Nanobody design against a DUF6966 domain protein

The target is a DUF6966 domain-containing protein from the Telluria group, and the sequence used may be just one domain of it. Its site is made of helical surfaces and a glycine-rich loop.

Target sequence: MQENVQTVLLEMASLLRAYYDTDWGKAYEKLANYIVVSPDETARRILASYGGMGSINDVVLTSAGRPLIEENNRFDLLRSQLKRLCLNSLNGPSIS

Starting nanobody (VHH): QVQLVESGGGLVQAGGSLTLSCVASGRTSGVFTTGWFRQAPGKEREFVAAIDVWLDVINYADSVKGRFTISRDDAKNTVYLQMNSLKPEETAVYYCAAEELTVSGGEPRFIAYWGQGTQVTVSS

Folding the sequences together gives this model.
Amino acid sequence: MQENVQTVLLEMASLLRAYYDTDWGKAYEKLANYIVVSPDETARRILASYGGMGSINDVVLTSAGRPLIEENNRFDLLRSQLKRLCLNSLNGPSIS
Amino acid sequence: QVQLVESGGGLVQAGGSLTLSCVASGRTSGVFTTGWFRQAPGKEREFVAAIDVWLDVINYADSVKGRFTISRDDAKNTVYLQMNSLKPEETAVYYCAAEELTVSGGEPRFIAYWGQGTQVTVSS
Repeated sequence: MQENVQTVLLEMASLLRAYYDTDWGKAYEKLANYIVVSPDETARRILASYGGMGSINDVVLTSAGRPLIEENNRFDLLRSQLKRLCLNSLNGPSIS
Repeated sequence: QVQLVESGGGLVQAGGSLTLSCVASGRTSGVFTTGWFRQAPGKEREFVAAIDVWLDVINYADSVKGRFTISRDDAKNTVYLQMNSLKPEETAVYYCAAEELTVSGGEPRFIAYWGQGTQVTVSS
């Protein structure tokens, strides 16, 4: 069970729904539900969102067409934390 | 190893429509997104649209929103780009691209696969 990952996903989903894209917010809410049940597969799906085609890295939070400073700073921290947590979660012991 | 084959390019009048197809074959199980890029003469390749099938999200470049629609048919391993209200400046070679994620040794690797491209020419 990865409750830190779930908490980060839910906060990111809230920001995405409010200031970016409802579908992205819903996607991250689904991931937050799945991380409890299928943590390794869910971590892989989260990491896929960091790919090069319309990725989470391209997100800028806006209101009325204006970028939001504090919300984007928070989102940047969460985005970095989420990636690190998922990579750490998937690091298993080396096969020797 | 994923192979991508585009089709559906051609000549069309401004304001017209075209549908591009991209058929994927090979080992596609790790492919999480498929999309389209385009390259006009003398310009850099630019993103057009992508569909992420692991997250169920679609992304469009701002310049095509409302006119282009990306969709998929999983039974045929095919991704489509419906292009409506085409403009002469959208004349370009359109490339299908796919991304595969592998995670090994504590690092994610994103491997990109590209088709050969299909020419779209929009006459004024």

All structures and binding outcomes here are computed predictions, not measurements. Numbering is sequential along each chain, not by an antibody scheme, and residues belong to the binder unless marked as the target's.

In the starting design, Thr33, Phe37, Ala50 and Glu99 gather around Met53 in the target's loop. CDR2 lies against the helices bearing target Trp24 and Arg45, and CDR3 reaches to target Leu87. Each step makes a few swaps in the reference, meaning the best design so far, and is compared with it.

In step 1, valine in place of Ala97 and glycine in place of Phe110 are predicted to reduce binding sharply. In CDR3, Ala97 only grazes target Met53, while Phe110 rests on target Ala48, Tyr50 and Gly51. The variant has no reliable pose. Losing the ring is a plausible cause, but its effect cannot be separated from that of valine.

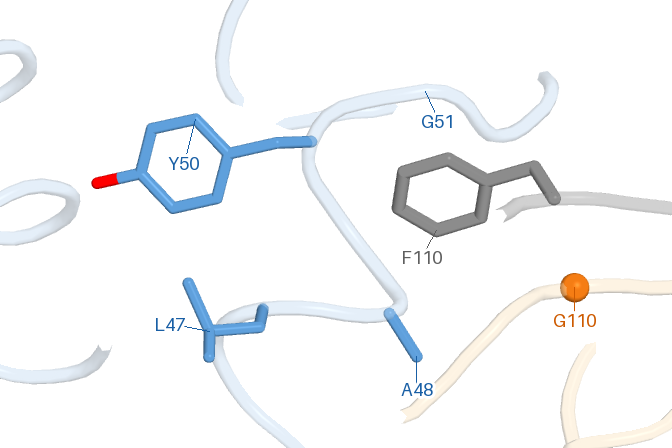
Glycine in place of Phe110, with the old side chain gray, the new residue orange, and target Leu47, Ala48, Tyr50 and Gly51 blue. Each close-up shows one of several predicted models, with close polar atoms joined by dashes; only those that persist from model to model count as bonds in the text.

Step 2 combines tyrosine in place of Phe32, leucine in place of Thr34 and lysine in place of Glu107, a set predicted to underperform the reference by far. Phe32 in CDR1 sits against target Ala48, whereas Thr34 and Glu107 only brush target Met53 and Leu87, respectively. The variant cannot be placed with confidence, so its contacts offer no explanation.

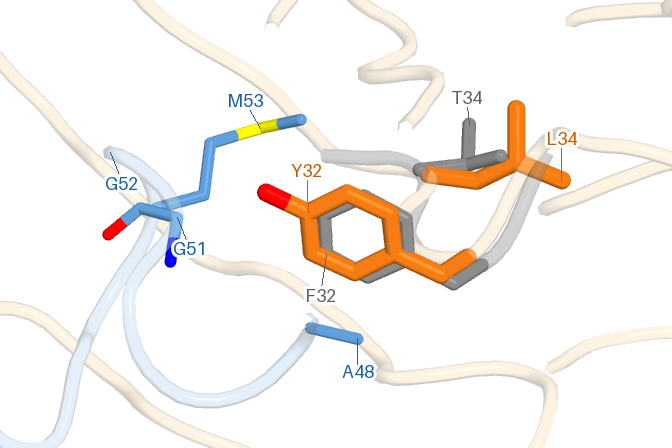
Tyrosine in place of Phe32 and leucine in place of Thr34, laid onto the earlier pose beside target Ala48, Gly51, Gly52 and Met53.

Step 3 puts histidine in place of Phe32, arginine in place of Thr34 and tyrosine in place of Phe110. Put simply, the binder is predicted to stick much more tightly, and it becomes the reference. His32 and Tyr110 keep the packing of the old rings and add hydrogen bonds to the backbone of target Ala48 and Leu47, respectively. Arg34 makes no lasting contact.

Elsewhere, Phe47 meets target Gly54, the Ile58 backbone bonds to target Trp24, and Asn59 moves a hydrogen bond from target Trp24 to target Tyr20. Leu55 leaves target Trp24 and Ser49. Polar rings probably suit the exposed backbone at the end of a helix, though no swap can be credited alone.

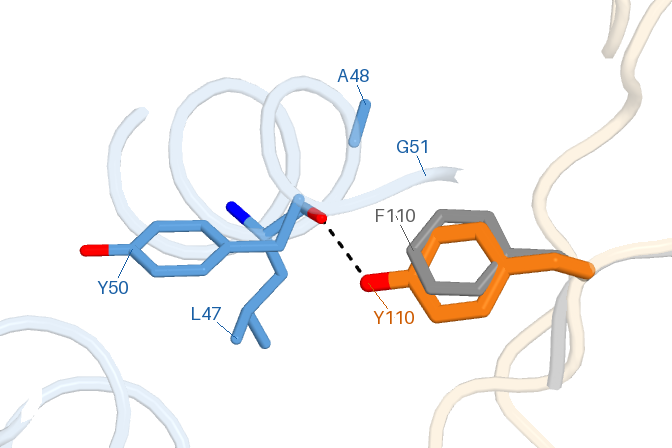
Tyrosine in place of Phe110, with target Leu47, Ala48, Tyr50 and Gly51.

Step 4 brings asparagine in place of Ala50, valine in place of Ala98 and glycine in place of Tyr110. Judged against the reference, the modelled hold is far looser. Ala50 lies against target Met53 and Ala98 skims it, so larger side chains may crowd the methionine. Glycine also gives up the ring and hydroxyl of Tyr110. No dependable pose emerges to distinguish these causes.

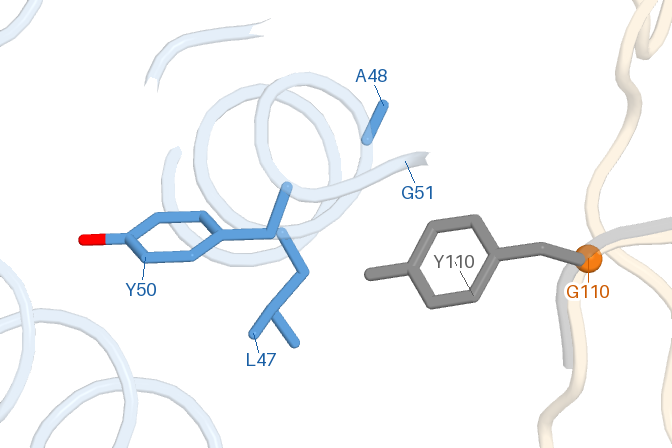
Glycine in place of Tyr110, laid onto the earlier pose beside target Leu47, Ala48, Tyr50 and Gly51.

With tyrosine in place of Asn59 and aspartate in place of Glu99, in step 5, predicted binding suffers badly. Tyr59 keeps the contacts with target Gly54 and leans on target Trp24, but loses the bond to target Tyr20. The shorter Asp99 bonds to the backbone of target Met53 instead of target Gly52. His32 and Ile58 lose their hydrogen bonds too, suggesting that the whole binder sits differently.

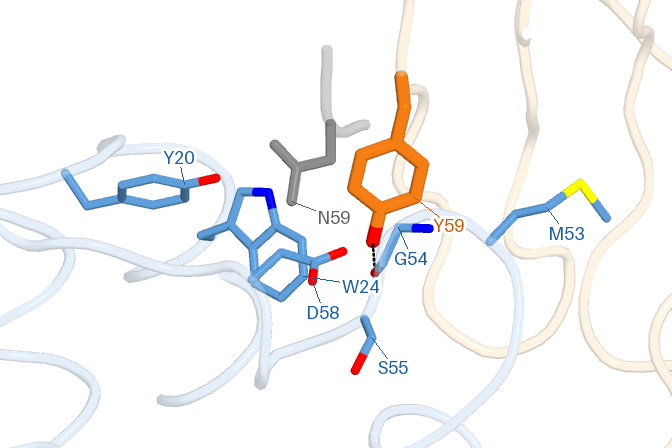
Tyrosine in place of Asn59, with target Tyr20, Trp24 and Gly54 among the residues drawn.

Step 6 has leucine in place of Val57, threonine in place of Val103 and tryptophan in place of Tyr110, and the computed interaction with the target suffers. Leu57 keeps target Trp24 and adds target Ala27, while position 103 stays marginal. Trp110 still covers the target loop but lacks the hydrogen bond to target Leu47, which hints that a bigger ring does not make up for the hydroxyl.

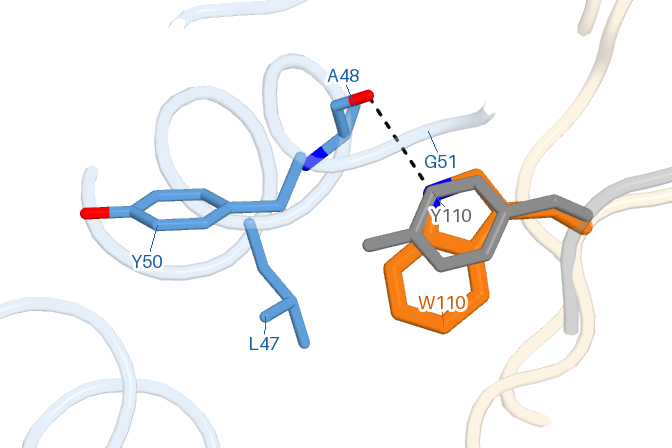
Tryptophan in place of Tyr110, with target Leu47, Ala48, Tyr50 and Gly51.

In step 7, leucine in place of Ile58, phenylalanine in place of Asn59 and alanine in place of Pro108 are predicted to reduce binding. Position 58 loses its backbone bond to target Trp24, and Ala108 hardly reaches target Leu87, where proline rested. Phe59 touches target Trp24 and Gly54 but forms neither of the asparagine's hydrogen bonds. Trading polar bonds for nonpolar contact may be the cost.

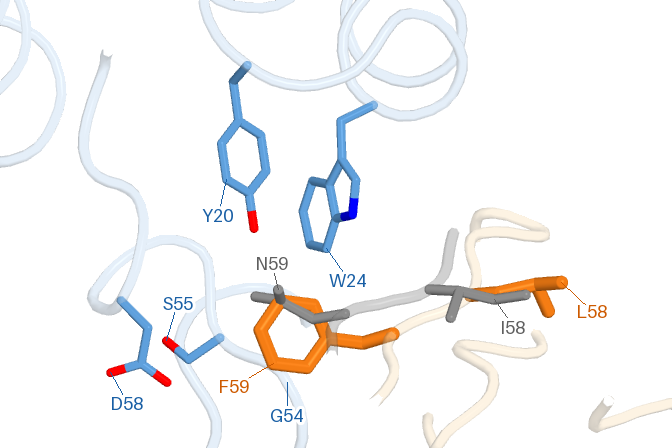
Phenylalanine in place of Asn59 and leucine in place of Ile58, near target Tyr20, Trp24 and Gly54.

Step 8 pairs aspartate in place of Val57 with aspartate in place of Glu99, and is predicted to fall far short of the reference. No convincing pose is found. The first swap puts a charge where valine met the ring of target Trp24, and the second shortens the side chain that reached the backbone of target Gly52. Either could be responsible.

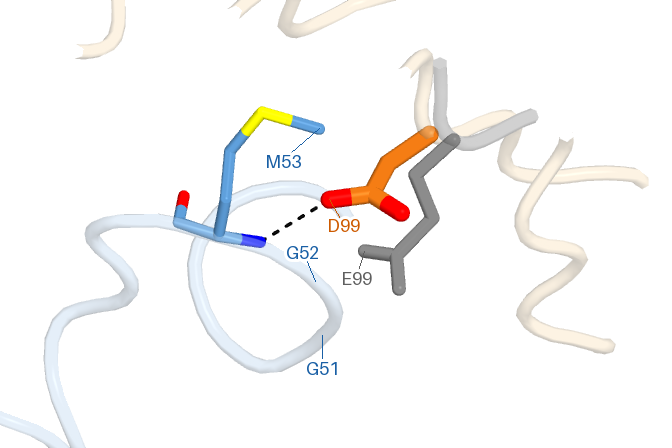
Aspartate in place of Glu99, with target Gly51, Gly52 and Met53.

Step 9, with proline in place of His32 and tyrosine in place of Ala97, is expected to make the binder stick less tightly. Proline cannot donate a hydrogen bond and is left almost clear of target Ala48. Tyr97 loses the alanine's contact with target Met53, and Ala50 and Glu99 lose theirs as well, so the bulky ring may disrupt the methionine's seat.

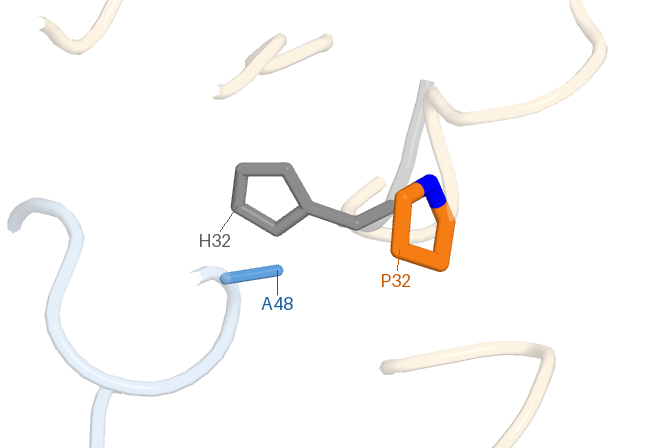
Proline in place of His32, with target Ala48.

Step 10 tries threonine in place of Val57 and serine in place of Ala97. Against the reference, the predicted hold is looser. The new side chains still meet target Trp24 and Met53, respectively, although Glu99 slips off that methionine. Each swap sets a hydroxyl beside a largely nonpolar partner, where shedding water probably costs more than it returns.

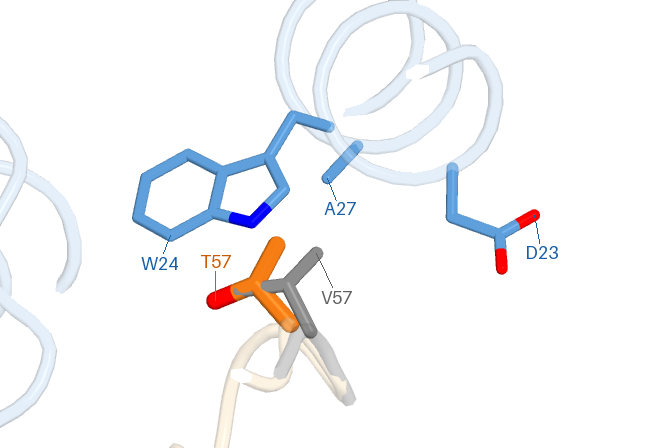
Threonine in place of Val57, with target Asp23, Trp24 and Ala27.

As for leucine in place of Gly106 and leucine in place of Tyr110, in step 11, modelled binding suffers greatly. The backbone bond from position 106 to target Asn91 disappears, perhaps because it needs glycine's flexibility. Leu110 retains only target Gly51 among the tyrosine's partners and makes no hydrogen bond.

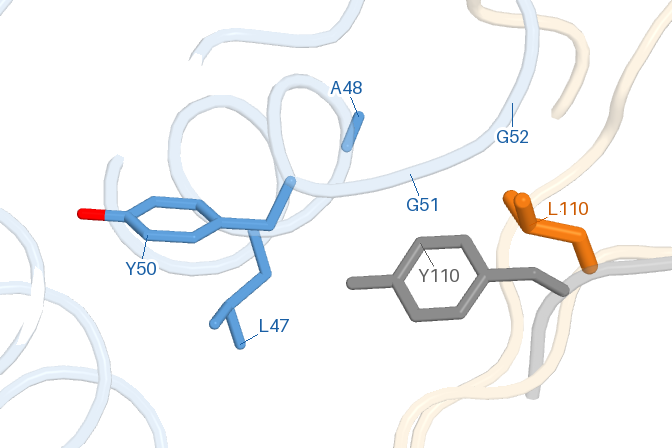
Leucine in place of Tyr110, with target Leu47, Ala48, Tyr50, Gly51 and Gly52.

Step 12 has isoleucine in place of Glu99 and serine in place of Gly106, and the predicted interaction suffers severely. The variant has no trustworthy pose. An isoleucine side chain cannot accept the hydrogen bond that glutamate takes from the backbone of target Gly52, and serine may disturb CDR3 beside target Asn91.

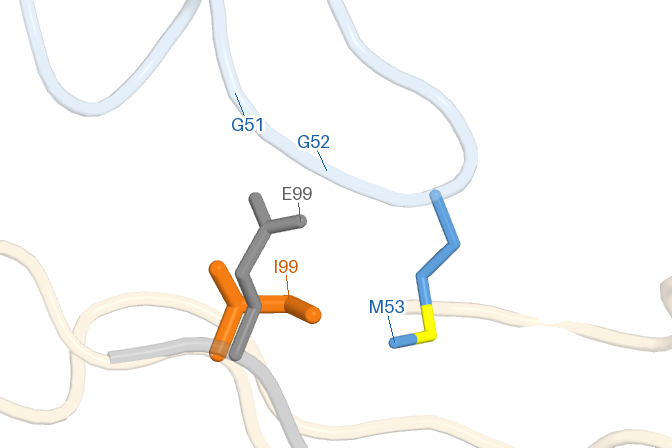
Isoleucine in place of Glu99, with target Gly51, Gly52 and Met53.

In step 13, threonine in place of Ile58 and alanine in place of Pro108 are predicted to boost binding, and both are carried into the new reference. Thr58 preserves the backbone bond to target Trp24. Ala108 largely lets go of target Leu87, Val103 settles on target Leu90, and Tyr110 leaves target Ala48. These contacts do not clearly explain the gain. Since step 7 also included Ala108, the loss there more likely came from Leu58 or Phe59.

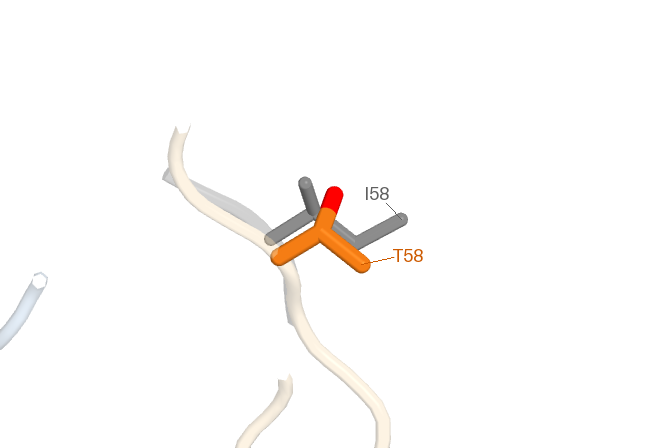
Threonine in place of Ile58, with no target residue close enough to be drawn.

Step 14 combines asparagine in place of Asp52 with threonine in place of Ile111. The pair is predicted to outperform the reference, and the variant takes over that role. In CDR2, Asp52 only skirted target Ala48 and Ser49, whereas Asn52 bonds to the backbone of target Ala48, and Leu55 regains target Ser49. An amide can donate a hydrogen bond to a backbone carbonyl, as a charged carboxylate cannot, which may explain the gain. Position 111 has no stable contact either way, but could contribute indirectly.

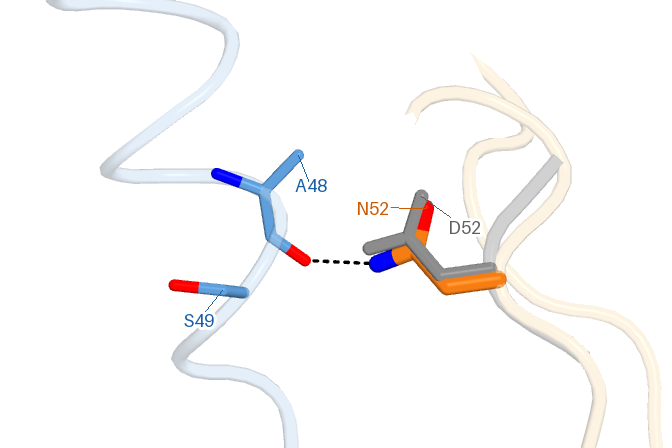
Asparagine in place of Asp52, with target Ala48 and Ser49.

Step 15 puts threonine in place of Trp54, histidine in place of Asn59 and serine in place of Tyr110. In short, the binder is expected to stick far less tightly. Thr54 gains a backbone bond to target Arg45 but loses target Ala48, and His59 keeps the bond to target Tyr20. Ser110 is left with only a faint touch on target Gly51. Removing two large rings is the likeliest cause.

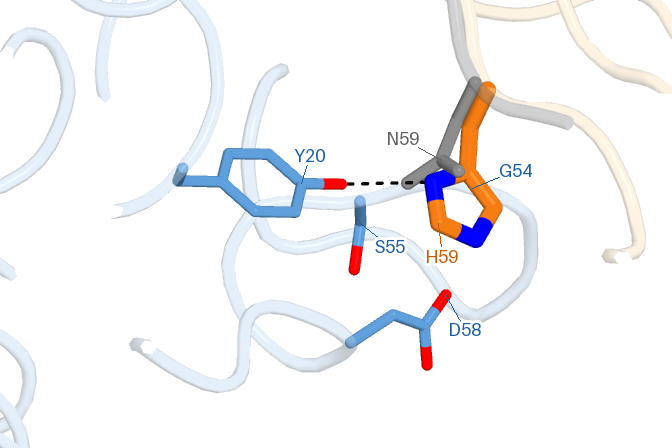
Histidine in place of Asn59, with target Tyr20, Gly54, Ser55 and Asp58.

Step 16 brings phenylalanine in place of Leu55 and phenylalanine in place of Ala98. Compared with the reference, the computed hold is looser. Phe55 stays on target Ser49 but exchanges target Leu31 and Arg45 for target Trp24 and Ala27. Phe98, despite its bulk, still only grazes target Met53. Leucine may fit better between these helices, or Phe98 may strain the binder itself.

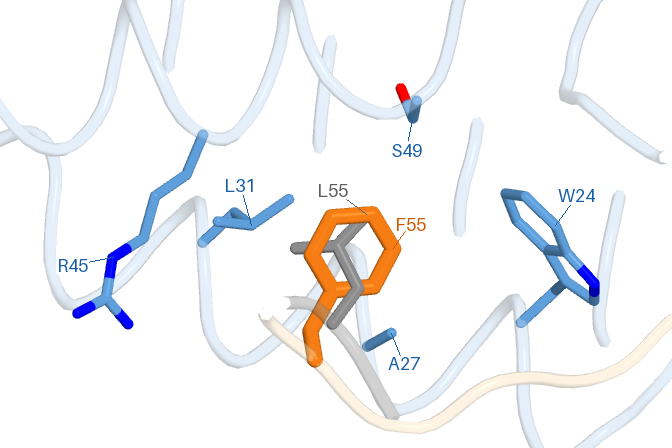
Phenylalanine in place of Leu55, with target Trp24, Ala27, Leu31, Arg45 and Ser49.

With glycine in place of Ser104 and tyrosine in place of Arg109, in step 17, predicted binding is essentially unaffected, and the reference stays. Neither CDR3 position holds a persistent target contact before or after, which probably explains the tolerance.

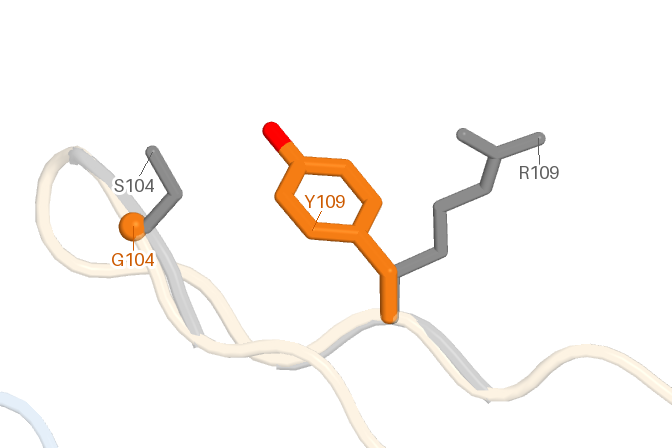
Glycine in place of Ser104 and tyrosine in place of Arg109, with no target residue close enough to be drawn.

Step 18 has glutamine in place of Glu107 and lysine in place of Tyr110, and the modelled interaction suffers heavily. Position 107 stays at the fringe, by target Leu87. Lys110 bonds to the backbone of target Ala48, Tyr50 and Gly51, but gives up the ring's packing against target Leu47 and Tyr50, and Asn52 loses its bond. Extra hydrogen bonds apparently do not repay setting a flexible, charged chain where a ring lay.

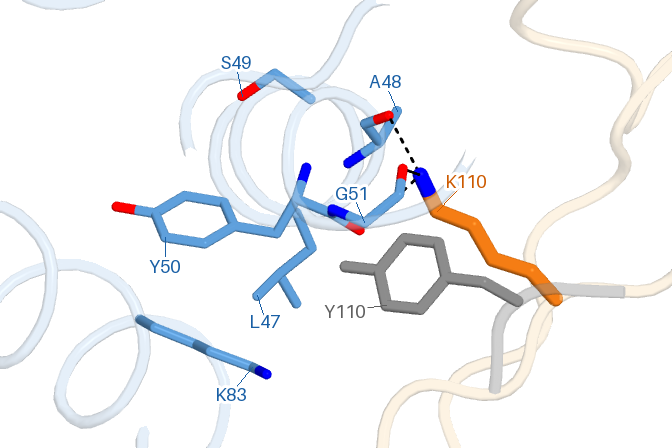
Lysine in place of Tyr110, with target Leu47, Ala48, Ser49, Tyr50, Gly51 and Lys83.

The best design overall comes from step 14. It carries His32, Arg34, Asn52, Thr58, Ala108, Tyr110 and Thr111, has a confidently modelled interface, and is predicted to bind far better than the start.

Final sequence: QVQLVESGGGLVQAGGSLTLSCVASGRTSGVHTRGWFRQAPGKEREFVAAINVWLDVTNYADSVKGRFTISRDDAKNTVYLQMNSLKPEETAVYYCAAEELTVSGGEARYTAYWGQGTQVTVSS

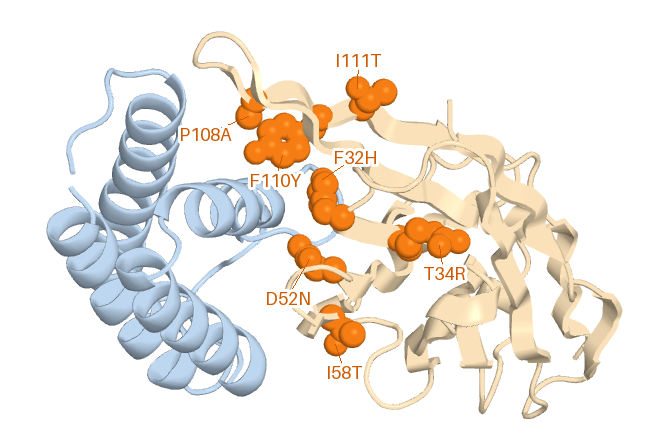
The whole final complex, with the target pale blue, the binder pale orange and the side chains that differ from the start as orange spheres.

The predictions favor a binder that covers the target's helix end and loop, from target Leu47 to Gly54, while hydrogen bonding to their backbone. Because swaps always came in groups, each preference is an inference. The best supported is tyrosine at 110, which offers both a ring and a hydroxyl, and every variant replacing it fares worse. Hydrogen bond donors at 32 and 52, histidine and asparagine, suit target Ala48, and glutamate at 99 has the reach for target Gly52.

Around that core, the predictions favor small nonpolar residues at 50 and 97 beside target Met53, valine at 57 against target Trp24, and asparagine at 59 for target Tyr20. Trp54, Leu55 and Gly106 are best kept, while positions 104 and 109 appear free to vary. The changes to avoid are bulk or added polarity at the alanines around target Met53, a polar residue at 57, a large ring at 59, a shorter or nonpolar side chain at 99, and loss of the ring or hydroxyl at 110.